How does a small protein grip a surface that is well suited to water? This site on flavodoxin from Urinicoccus mixes acidic side chains, loops rich in serine and glycine, and a few nonpolar groups. Any polar atom that a binder buries here needs a new partner to replace the water it loses.

Target sequence: MKEILLAYFSRSGVTKKLSEDLAKVLDAEIYQVRPLKAYPLEEDECIQVAEREKAEEARPGLAGPLPEVRGLKKLVLGLPNWNDTCPRCLLSFLEALDLSGVEVYPFVTSEGSGPDGVNEDLQEQVKRTAKLHKAANGDQMSVEDLAAWVRGGKLD

Starting minibinder, 87 residues: SPYTPPLIAHLMRIRLRARLEALYASGADSPETLQRALEETEADMRAAYRANGITDEAQLEKDLYNLRRTFERFVAAGPGRLPSPGD

Co-folded model of the target and the binder:
């Protein structure tokens, strides 16, 4: 039985690195969310795919087995902010899990836009059965500050 | 300090965005001043590679290309939302 799971999506490795560092500090199990079809590494192509998926309200297929969440207390969620929304593969991941009674701690990387829009998408996916914390700005908080927040600190 | 190329590129995009937004907010957004902000950020990226001992020139050129594309998209769209192509 695990108490803390850190799940992340990362296209180019930015969120991955932060997630790995945070998981070590939290002693959390770590899980990489992988879409069945990878997003393009070429940035203009990825922007076009992301815009299409947002417009279509897509839920892309996922690779690999889902993590076991029975008995989980906390889900830490690492993601980039893609034009004020979650990457759609992350929404596919959340849609597939039963997070009843779980506290969800999202942290967001961005190109300076911050976490705007992420909480609205996440709230829709976790409904009223999980406790969704306000998304943290992963570009402005140290790994130590993020860990303290997950352990019951306040987000400033 | 072990910053990796993806993290350096990410930080440089944040810096570029901040520089461009400041120029637009102050009305100092001529083509020349916008281009200078890009060039300063390119120099910062090169300096960050050196400071972190990263010698992968092919990766540096790729990151500089993507930084210039980010600049072009920002200027085309104007201040405000910039799509996140980095991660």
């Amino acid at each position: 039985m695990k108490e803390i799971l850190l799940a992340y999506f990362s296209r180019s490795g930015v969120t991955k690195k932060l997630s790995e560092d945070l998981a070590k500090v939290l002693d959390a199990e770590i899980y990489q969310v992988r879409p069945l079809k990878a997003y393009p590494l070429e940035e203009d192509e990825c922007i076009q795919v992301a815009e299409r998926e947002k417009a279509e309200e897509a839920r892309p297929g996922l690779a690999g087995p889902l993590p076991e969440v029975r008995g989980l207390k906390k889900l830490v969620l690492g993601l980039p902010n893609w034009n004020d929304t979650c990457p759609r593969c992350l929404l596919s991941f959340l849609e597939a899990l039963d997070l009843s009674g779980v506290e969800v701690y999202p942290f967001v990387t961005s190109e300076g836009s911050g976490p705007d829009g992420v909480n609205e998408d996440l709230q829709e996916q976790v409904k009223r059965t999980a406790k969704l914390h306000k998304a943290a700005n992963g570009d402005q908080m140290s790994v130590e500050d993020l860990a303290a927040w997950v352990r019951g600190g306040k987000l400033d | 300090s072990p910053y990796t190329p993806p993290l350096i590129a990410h930080l440089m995009r944040i810096r570029l965005r901040a520089r461009l937004e400041a120029l637009y907010a102050s009305g100092a957004d001529s083509p020349e001043t916008l281009q200078r902000a890009l060039e300063e950020t390119e120099a910062d990226m090169r300096a960050a590679y050196r400071a972190n001992g990263i010698t992968d020139e092919a990766q540096l050129e790729k990151d500089l290309y993507n930084l210039r594309r980010t600049f072009e998209r920002f200027v085309a769209a104007g201040p405000g939302r910039l799509p996140s192509p980095g991660d």

All structures and binding effects here come from computation rather than experiment. Each variant is made from the best design so far and compared with it, and only predicted improvements are carried forward.

## Variant 1: D87L

Q: The binder's last residue, Asp87, hydrogen-bonds throughout the target's Ser10 to Thr15 segment. Is D87L worth making?

A: Probably not; binding is predicted to fall steeply. No reliable bound structure emerges to explain why, but leucine's side chain cannot accept hydrogen bonds as a carboxylate does.

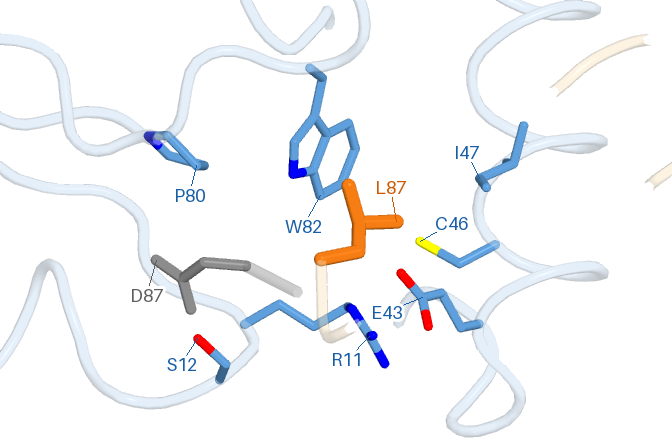
D87L, with the old side chain gray, the new one orange, and target residues including Arg11, Ser12 and Trp82 blue. Each close-up shows one of several predicted models, with close polar atoms joined by dashes; the discussion ignores those that don't recur across predictions.

## Variant 2: R81K

Q: Binder Arg81, in the tail loop, hydrogen-bonds to target Asn83 and pairs with target Asp84. Should I expect R81K to boost binding?

A: No, expect little change. Lysine loses the hydrogen bond but keeps the salt bridge, suggesting that either positive side chain serves. Arginine stays.

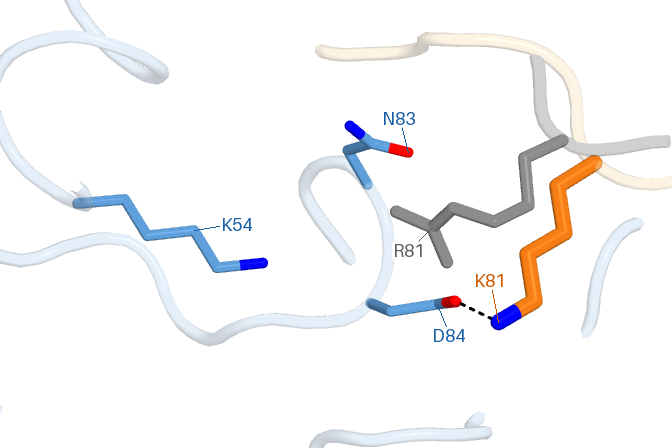
R81K beside target Lys54, Asn83 and Asp84.

## Variant 3: P85F

Q: Binder Pro85, also in the tail, rests on target Ile47. Where does P85F stand against the best design so far?

A: Ahead in predicted binding, so it is carried forward. Phenylalanine reaches target Cys46, Ile47, Ala50 and Trp82, probably covering nonpolar surface that proline leaves exposed. Neighbouring binder Ser84 leaves target Trp82 and gains hydrogen bonds to target Asn83, Ser110 and Ser113, which may also help.

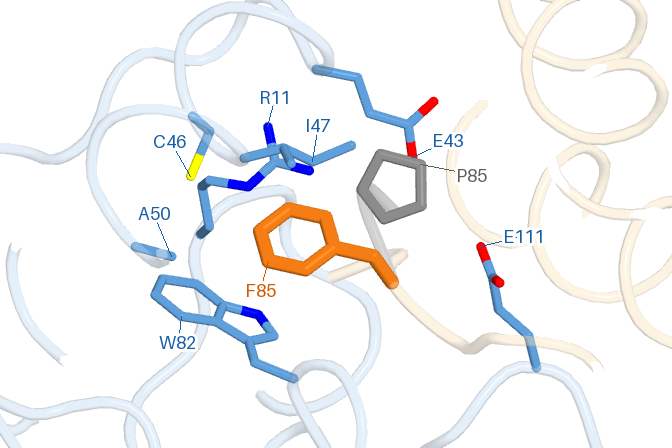
P85F among target Cys46, Ile47, Ala50 and Trp82.

## Variant 4: H10D+F85Q

Q: Binder His10, in helix 1, touches target Val14 and Glu111 and hydrogen-bonds to Asp139, while binder Phe85 covers the nonpolar patch. Is predicted binding lost with H10D+F85Q?

A: Yes, a large decline is predicted. The binder cannot be placed reliably, so its contacts are unknown. An acid near target Asp139 and a polar amide on the patch are both plausible causes.

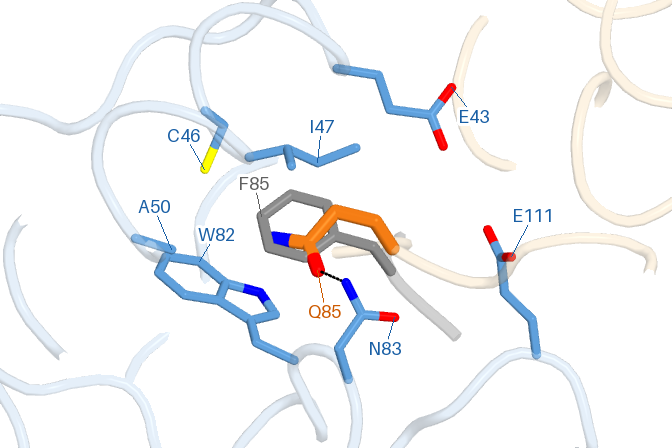
F85Q near target Cys46, Ile47, Ala50 and Trp82.

## Variant 5: R17Q

Q: Binder Arg17, in helix 1, hydrogen-bonds to the backbone of target Glu111 and lies against Gly112 and Ser113. Is R17Q worthwhile?

A: Probably not; weaker binding is predicted. Glutamine bonds instead to the backbone of target Gly112 and Ser113. These replacements apparently fail to make up for arginine's reach and charge.

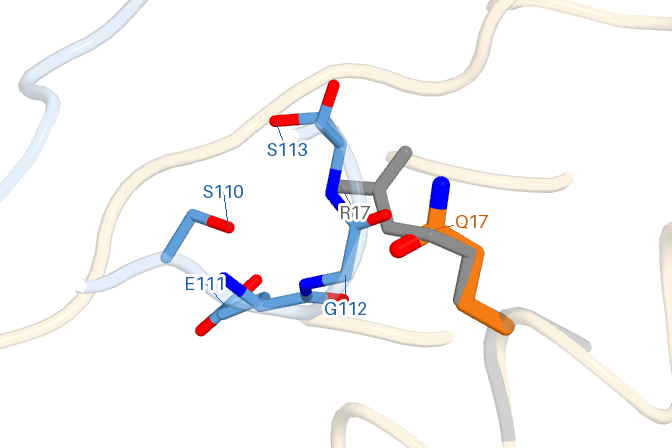
R17Q beside target Ser110, Glu111, Gly112 and Ser113.

## Variant 6: D87L

Q: With Phe85 in the binder, its Asp87 still bonds into the target's Ser10 to Thr15 segment. Should I expect a boost from D87L here?

A: No, expect a decline. Leucine holds only a hydrogen bond from its backbone to target Ser12. Binder His10 and Gly86 find new contacts, which seem unable to replace the carboxylate's network.

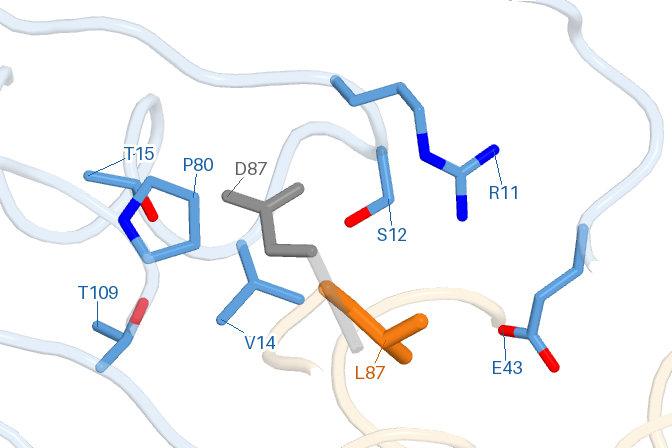
D87L near target Arg11, Ser12, Val14 and Thr15.

## Variant 7: R17K+F85Y

Q: Binder Arg17 lies along the target's Glu111 loop, and binder Phe85 sits against target Ile47 and Trp82. How does R17K+F85Y compare?

A: It is predicted to trail the best design so far. Lysine only grazes the loop. Tyrosine gains a hydrogen bond to target Glu51 but leaves Cys46 and Ala50. Either mutation could be responsible.

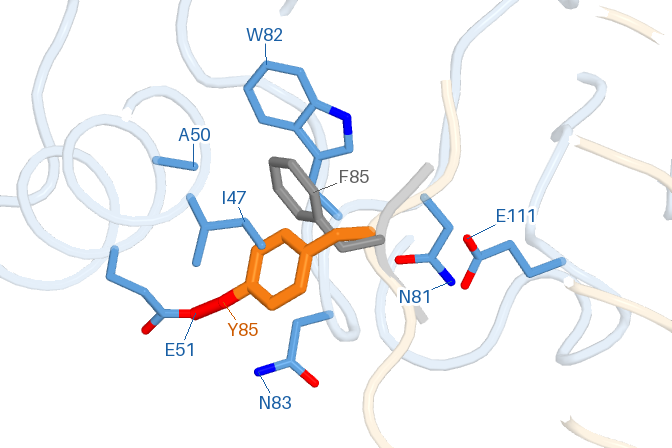
F85Y among target Ile47, Glu51, Trp82 and Asn83.

## Variant 8: R13K

Q: Binder Arg13, in helix 1, forms salt bridges with target Glu43 and Glu111. Is predicted binding lost with R13K?

A: No, a gain is predicted, and the mutation is kept. Lysine bridges the same glutamates and lies against target Glu111 just as arginine does, so the contacts do not explain the improvement.

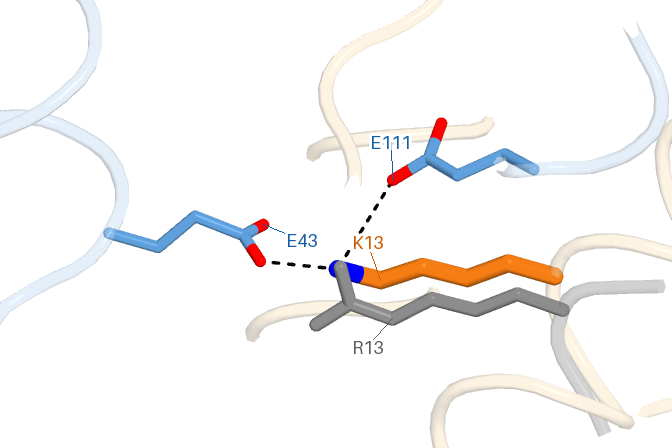
R13K with target Glu43 and Glu111.

## Variant 9: R69K+D87N

Q: Binder Arg69, in helix 3, pairs with target Asp44, and binder Asp87 nests in the target's Ser10 to Thr15 segment. Is R69K+D87N worth trying?

A: Probably not; binding is predicted to drop. Lysine scarcely reaches target Asp44. Asparagine still hydrogen-bonds within the segment but loses target Gly13 and Thr15. The missing side-chain charge may matter, though the two mutations cannot be separated here.

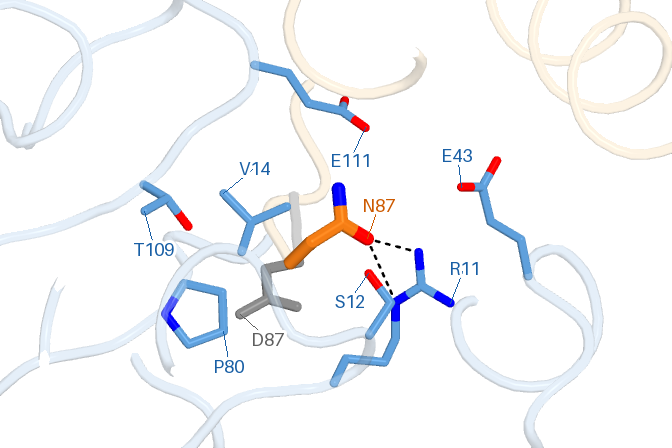
D87N near target Arg11, Ser12, Val14 and Thr109.

## Variant 10: D87L

Q: The binder now carries Lys13, and its Asp87 still bonds to target Ser10, Ser12, Thr15 and the nearby backbone. Should I expect D87L to help?

A: No, expect a sharp decline. Leucine's backbone bonds to target Ser12, while its side chain lies against target Glu43 and Cys46. The polar pocket apparently has little to offer a hydrocarbon.

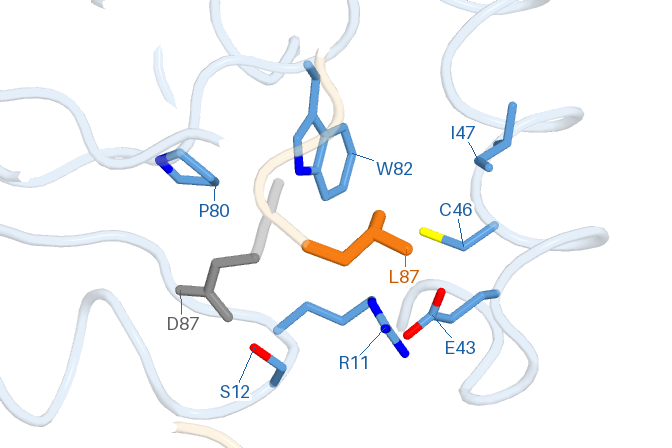
D87L with target Ser12, Glu43, Cys46 and Ile47.

## Variant 11: L7I+D63S

Q: Binder Leu7, in helix 1, just brushes target Val14, and binder Asp63, in helix 3, has no lasting target contact. Where does L7I+D63S stand?

A: Ahead in predicted binding, and both mutations are carried forward. Isoleucine settles against target Val14 and Lys17, binder Pro6 meets target Ser12, and the new serine stays unengaged. Closer packing could explain the gain, as could removing a negative charge near an acidic target.

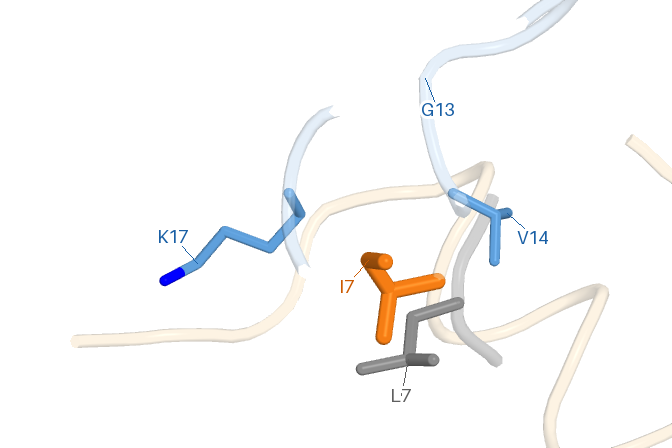
L7I beside target Gly13, Val14 and Lys17.

## Variant 12: F85M

Q: Binder Phe85 contacts target Cys46, Ile47, Ala50 and Trp82. Does F85M cost any predicted binding?

A: No, binding is expected to hold roughly steady. Methionine reaches all of these except Ala50, suggesting that nonpolar bulk matters more than an aromatic ring. Phenylalanine stays.

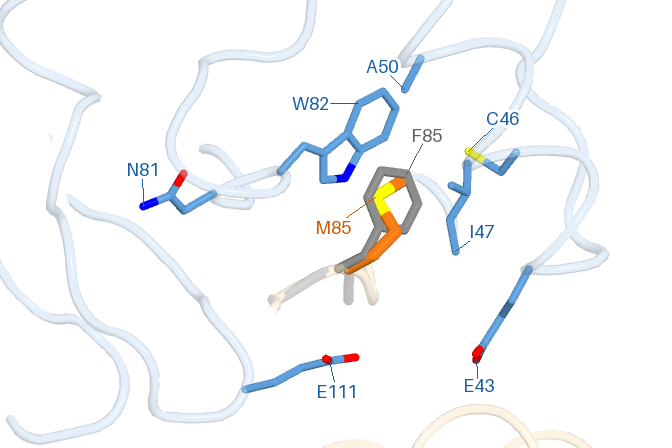
F85M among target Cys46, Ile47, Ala50 and Trp82.

## Variant 13: S84H+G86K

Q: Binder Ser84 hydrogen-bonds to target Asn83, Ser110 and Ser113, and the backbone of binder Gly86 to target Arg11 and Glu111. Is S84H+G86K worth it?

A: Probably not; a large loss of binding is predicted. Both new side chains find contacts, but the salt bridges from binder Lys13 to target Glu111 and from binder Arg81 to target Asp84 disappear. Extra bulk at either position may shift the binder's fit.

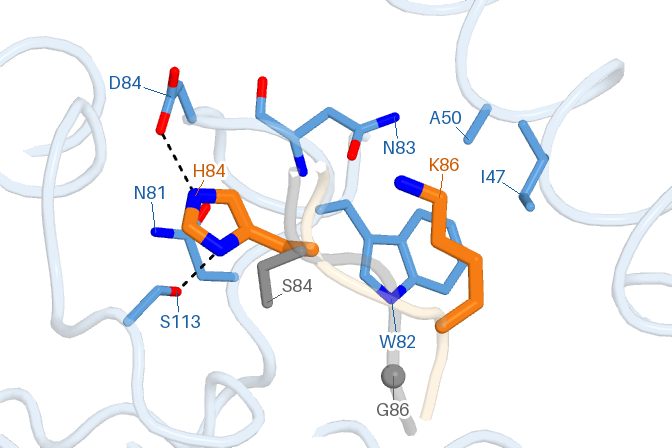
S84H+G86K near target Ile47, Trp82, Asn83, Asp84 and Ser113.

## Variant 14: F85Q

Q: Binder Phe85 spans the nonpolar patch between target Cys46 and Trp82. Should I expect F85Q alone to strengthen binding?

A: No, expect it to weaken. Glutamine touches only target Ile47. It is close to methionine in size, so its polarity is the likely problem.

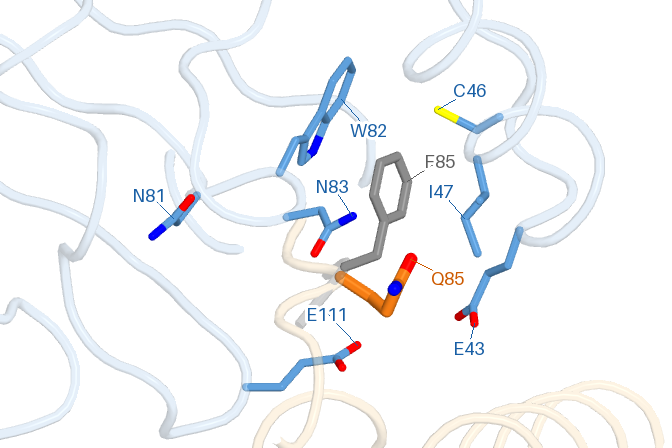
F85Q beside target Cys46, Ile47 and Trp82.

## Variant 15: H10K+R17N

Q: Binder His10 contacts target Val14, Glu111 and Asp139, and binder Arg17 follows the target's Glu111 loop. Where does H10K+R17N land?

A: Far behind the best design so far in predicted binding. Lysine forms a salt bridge with target Asp139 but gives up histidine's packing, and asparagine hardly reaches the loop. The new charge pair seems not to repay these losses, whose shares are unknown.

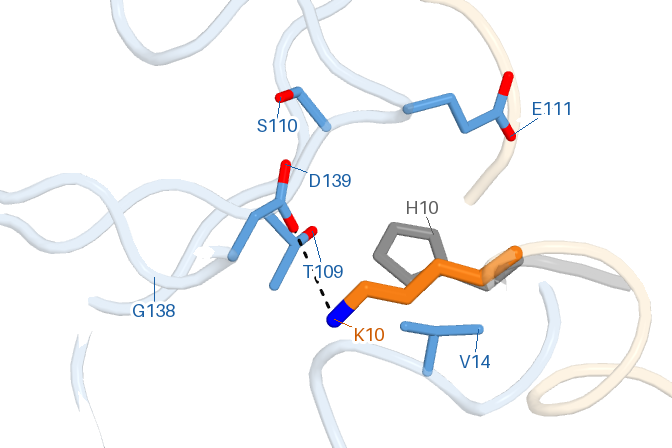
H10K near target Val14, Glu111 and Asp139.

## Variant 16: R69N

Q: Binder Arg69 leans on target Asp44 and forms a salt bridge with it. Is predicted binding lost with R69N?

A: No, it is predicted to be about the same. Asparagine hydrogen-bonds to that aspartate, so a neutral polar partner appears sufficient. Arginine is retained.

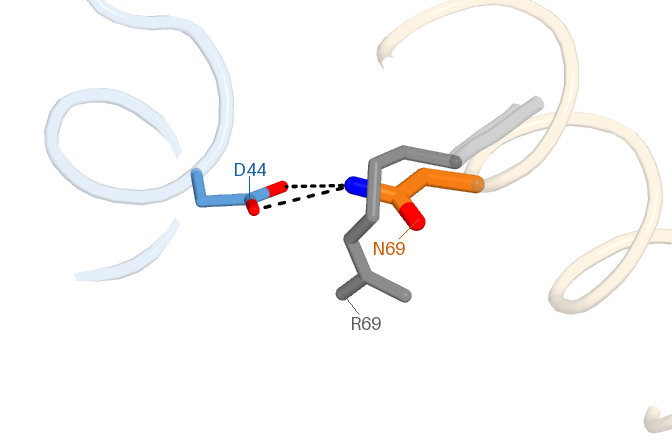
R69N beside target Asp44.

## Variant 17: R81M+S84Q

Q: Binder Arg81 now pairs with target Asp84 and Asp116, while binder Ser84 bonds to target Asn83, Ser110 and Ser113. Would R81M+S84Q pay off?

A: Probably not; binding is predicted to fall. Methionine finds no stable contact, while glutamine keeps the backbone bonds to target Asn83 and bonds to Glu111. The lost salt bridges are a plausible cause, but replacing serine may contribute.

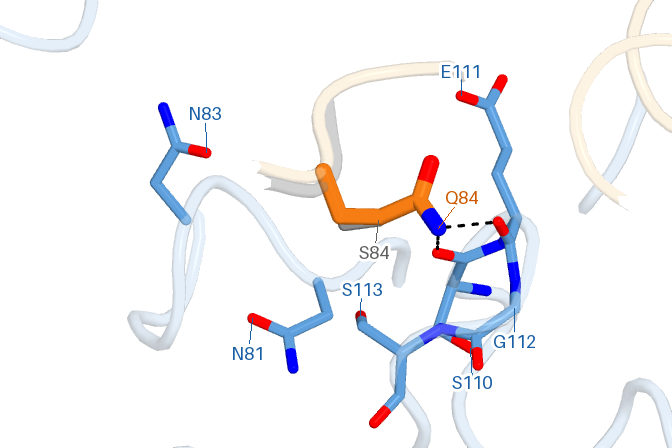
S84Q among target Asn83, Ser110, Glu111 and Ser113.

## Variant 18: R17K

Q: Binder Arg17 bonds to the backbone of target Glu111 and rests on Gly112 and Ser113. Should I expect a boost from R17K alone?

A: No, expect weaker binding. Lysine makes only a hydrogen bond to target Ser113, and binder Ser84 loses its own bond to that residue. Since the charge is unchanged, arginine's long side chain and flat guanidinium group probably matter.

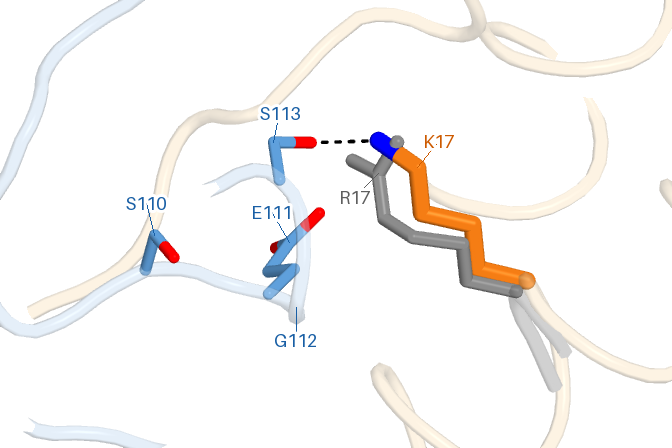
R17K with target Ser110, Glu111, Gly112 and Ser113.

## What the predictions favor

The overall best design is variant 11, which carries L7I+R13K+D63S+P85F. It is predicted to bind far better than the start, and its interface is modelled with confidence.

Final sequence: SPYTPPIIAHLMKIRLRARLEALYASGADSPETLQRALEETEADMRAAYRANGITDEAQLEKSLYNLRRTFERFVAAGPGRLPSFGD

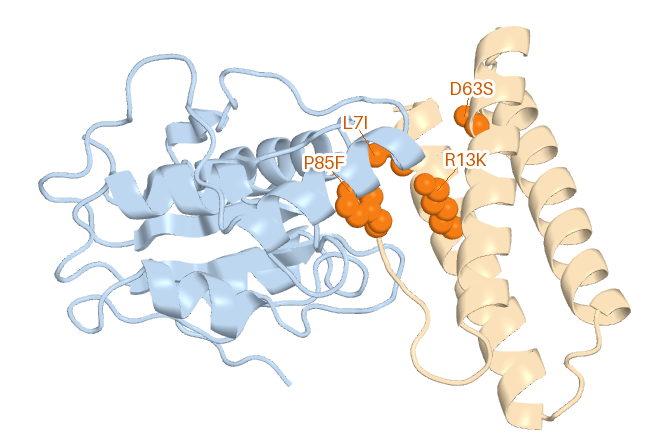
The final complex, with the target pale blue, the binder pale orange, and side chains that differ from the start as orange spheres.

The predictions favor a binder whose tail meets two different chemical needs. At position 87 they favor aspartate, accepting hydrogen bonds from the backbone and hydroxyl groups of target Ser10 to Thr15. At binder position 85 they favor a large nonpolar side chain, phenylalanine or methionine, against target Cys46, Ile47 and Trp82. The small Ser84 and Gly86 beside it seem best kept, though they are changed only in double mutations.

Along the binder's helix 1, the favored residues are lysine at 13, between target Glu43 and Glu111, and arginine at 17, along the target's Glu111 loop. Binder Ile7 and His10 have less direct support, coming only from paired mutations. There is more freedom at binder position 81, where arginine or lysine serves, and at 69, where asparagine matches arginine.

The changes to avoid, as predicted, are leucine at 87, glutamine at 85, and glutamine or lysine at 17. On this target, keeping a charge or gaining a hydrogen bond does not by itself preserve predicted binding; the side chain's shape appears to count as well.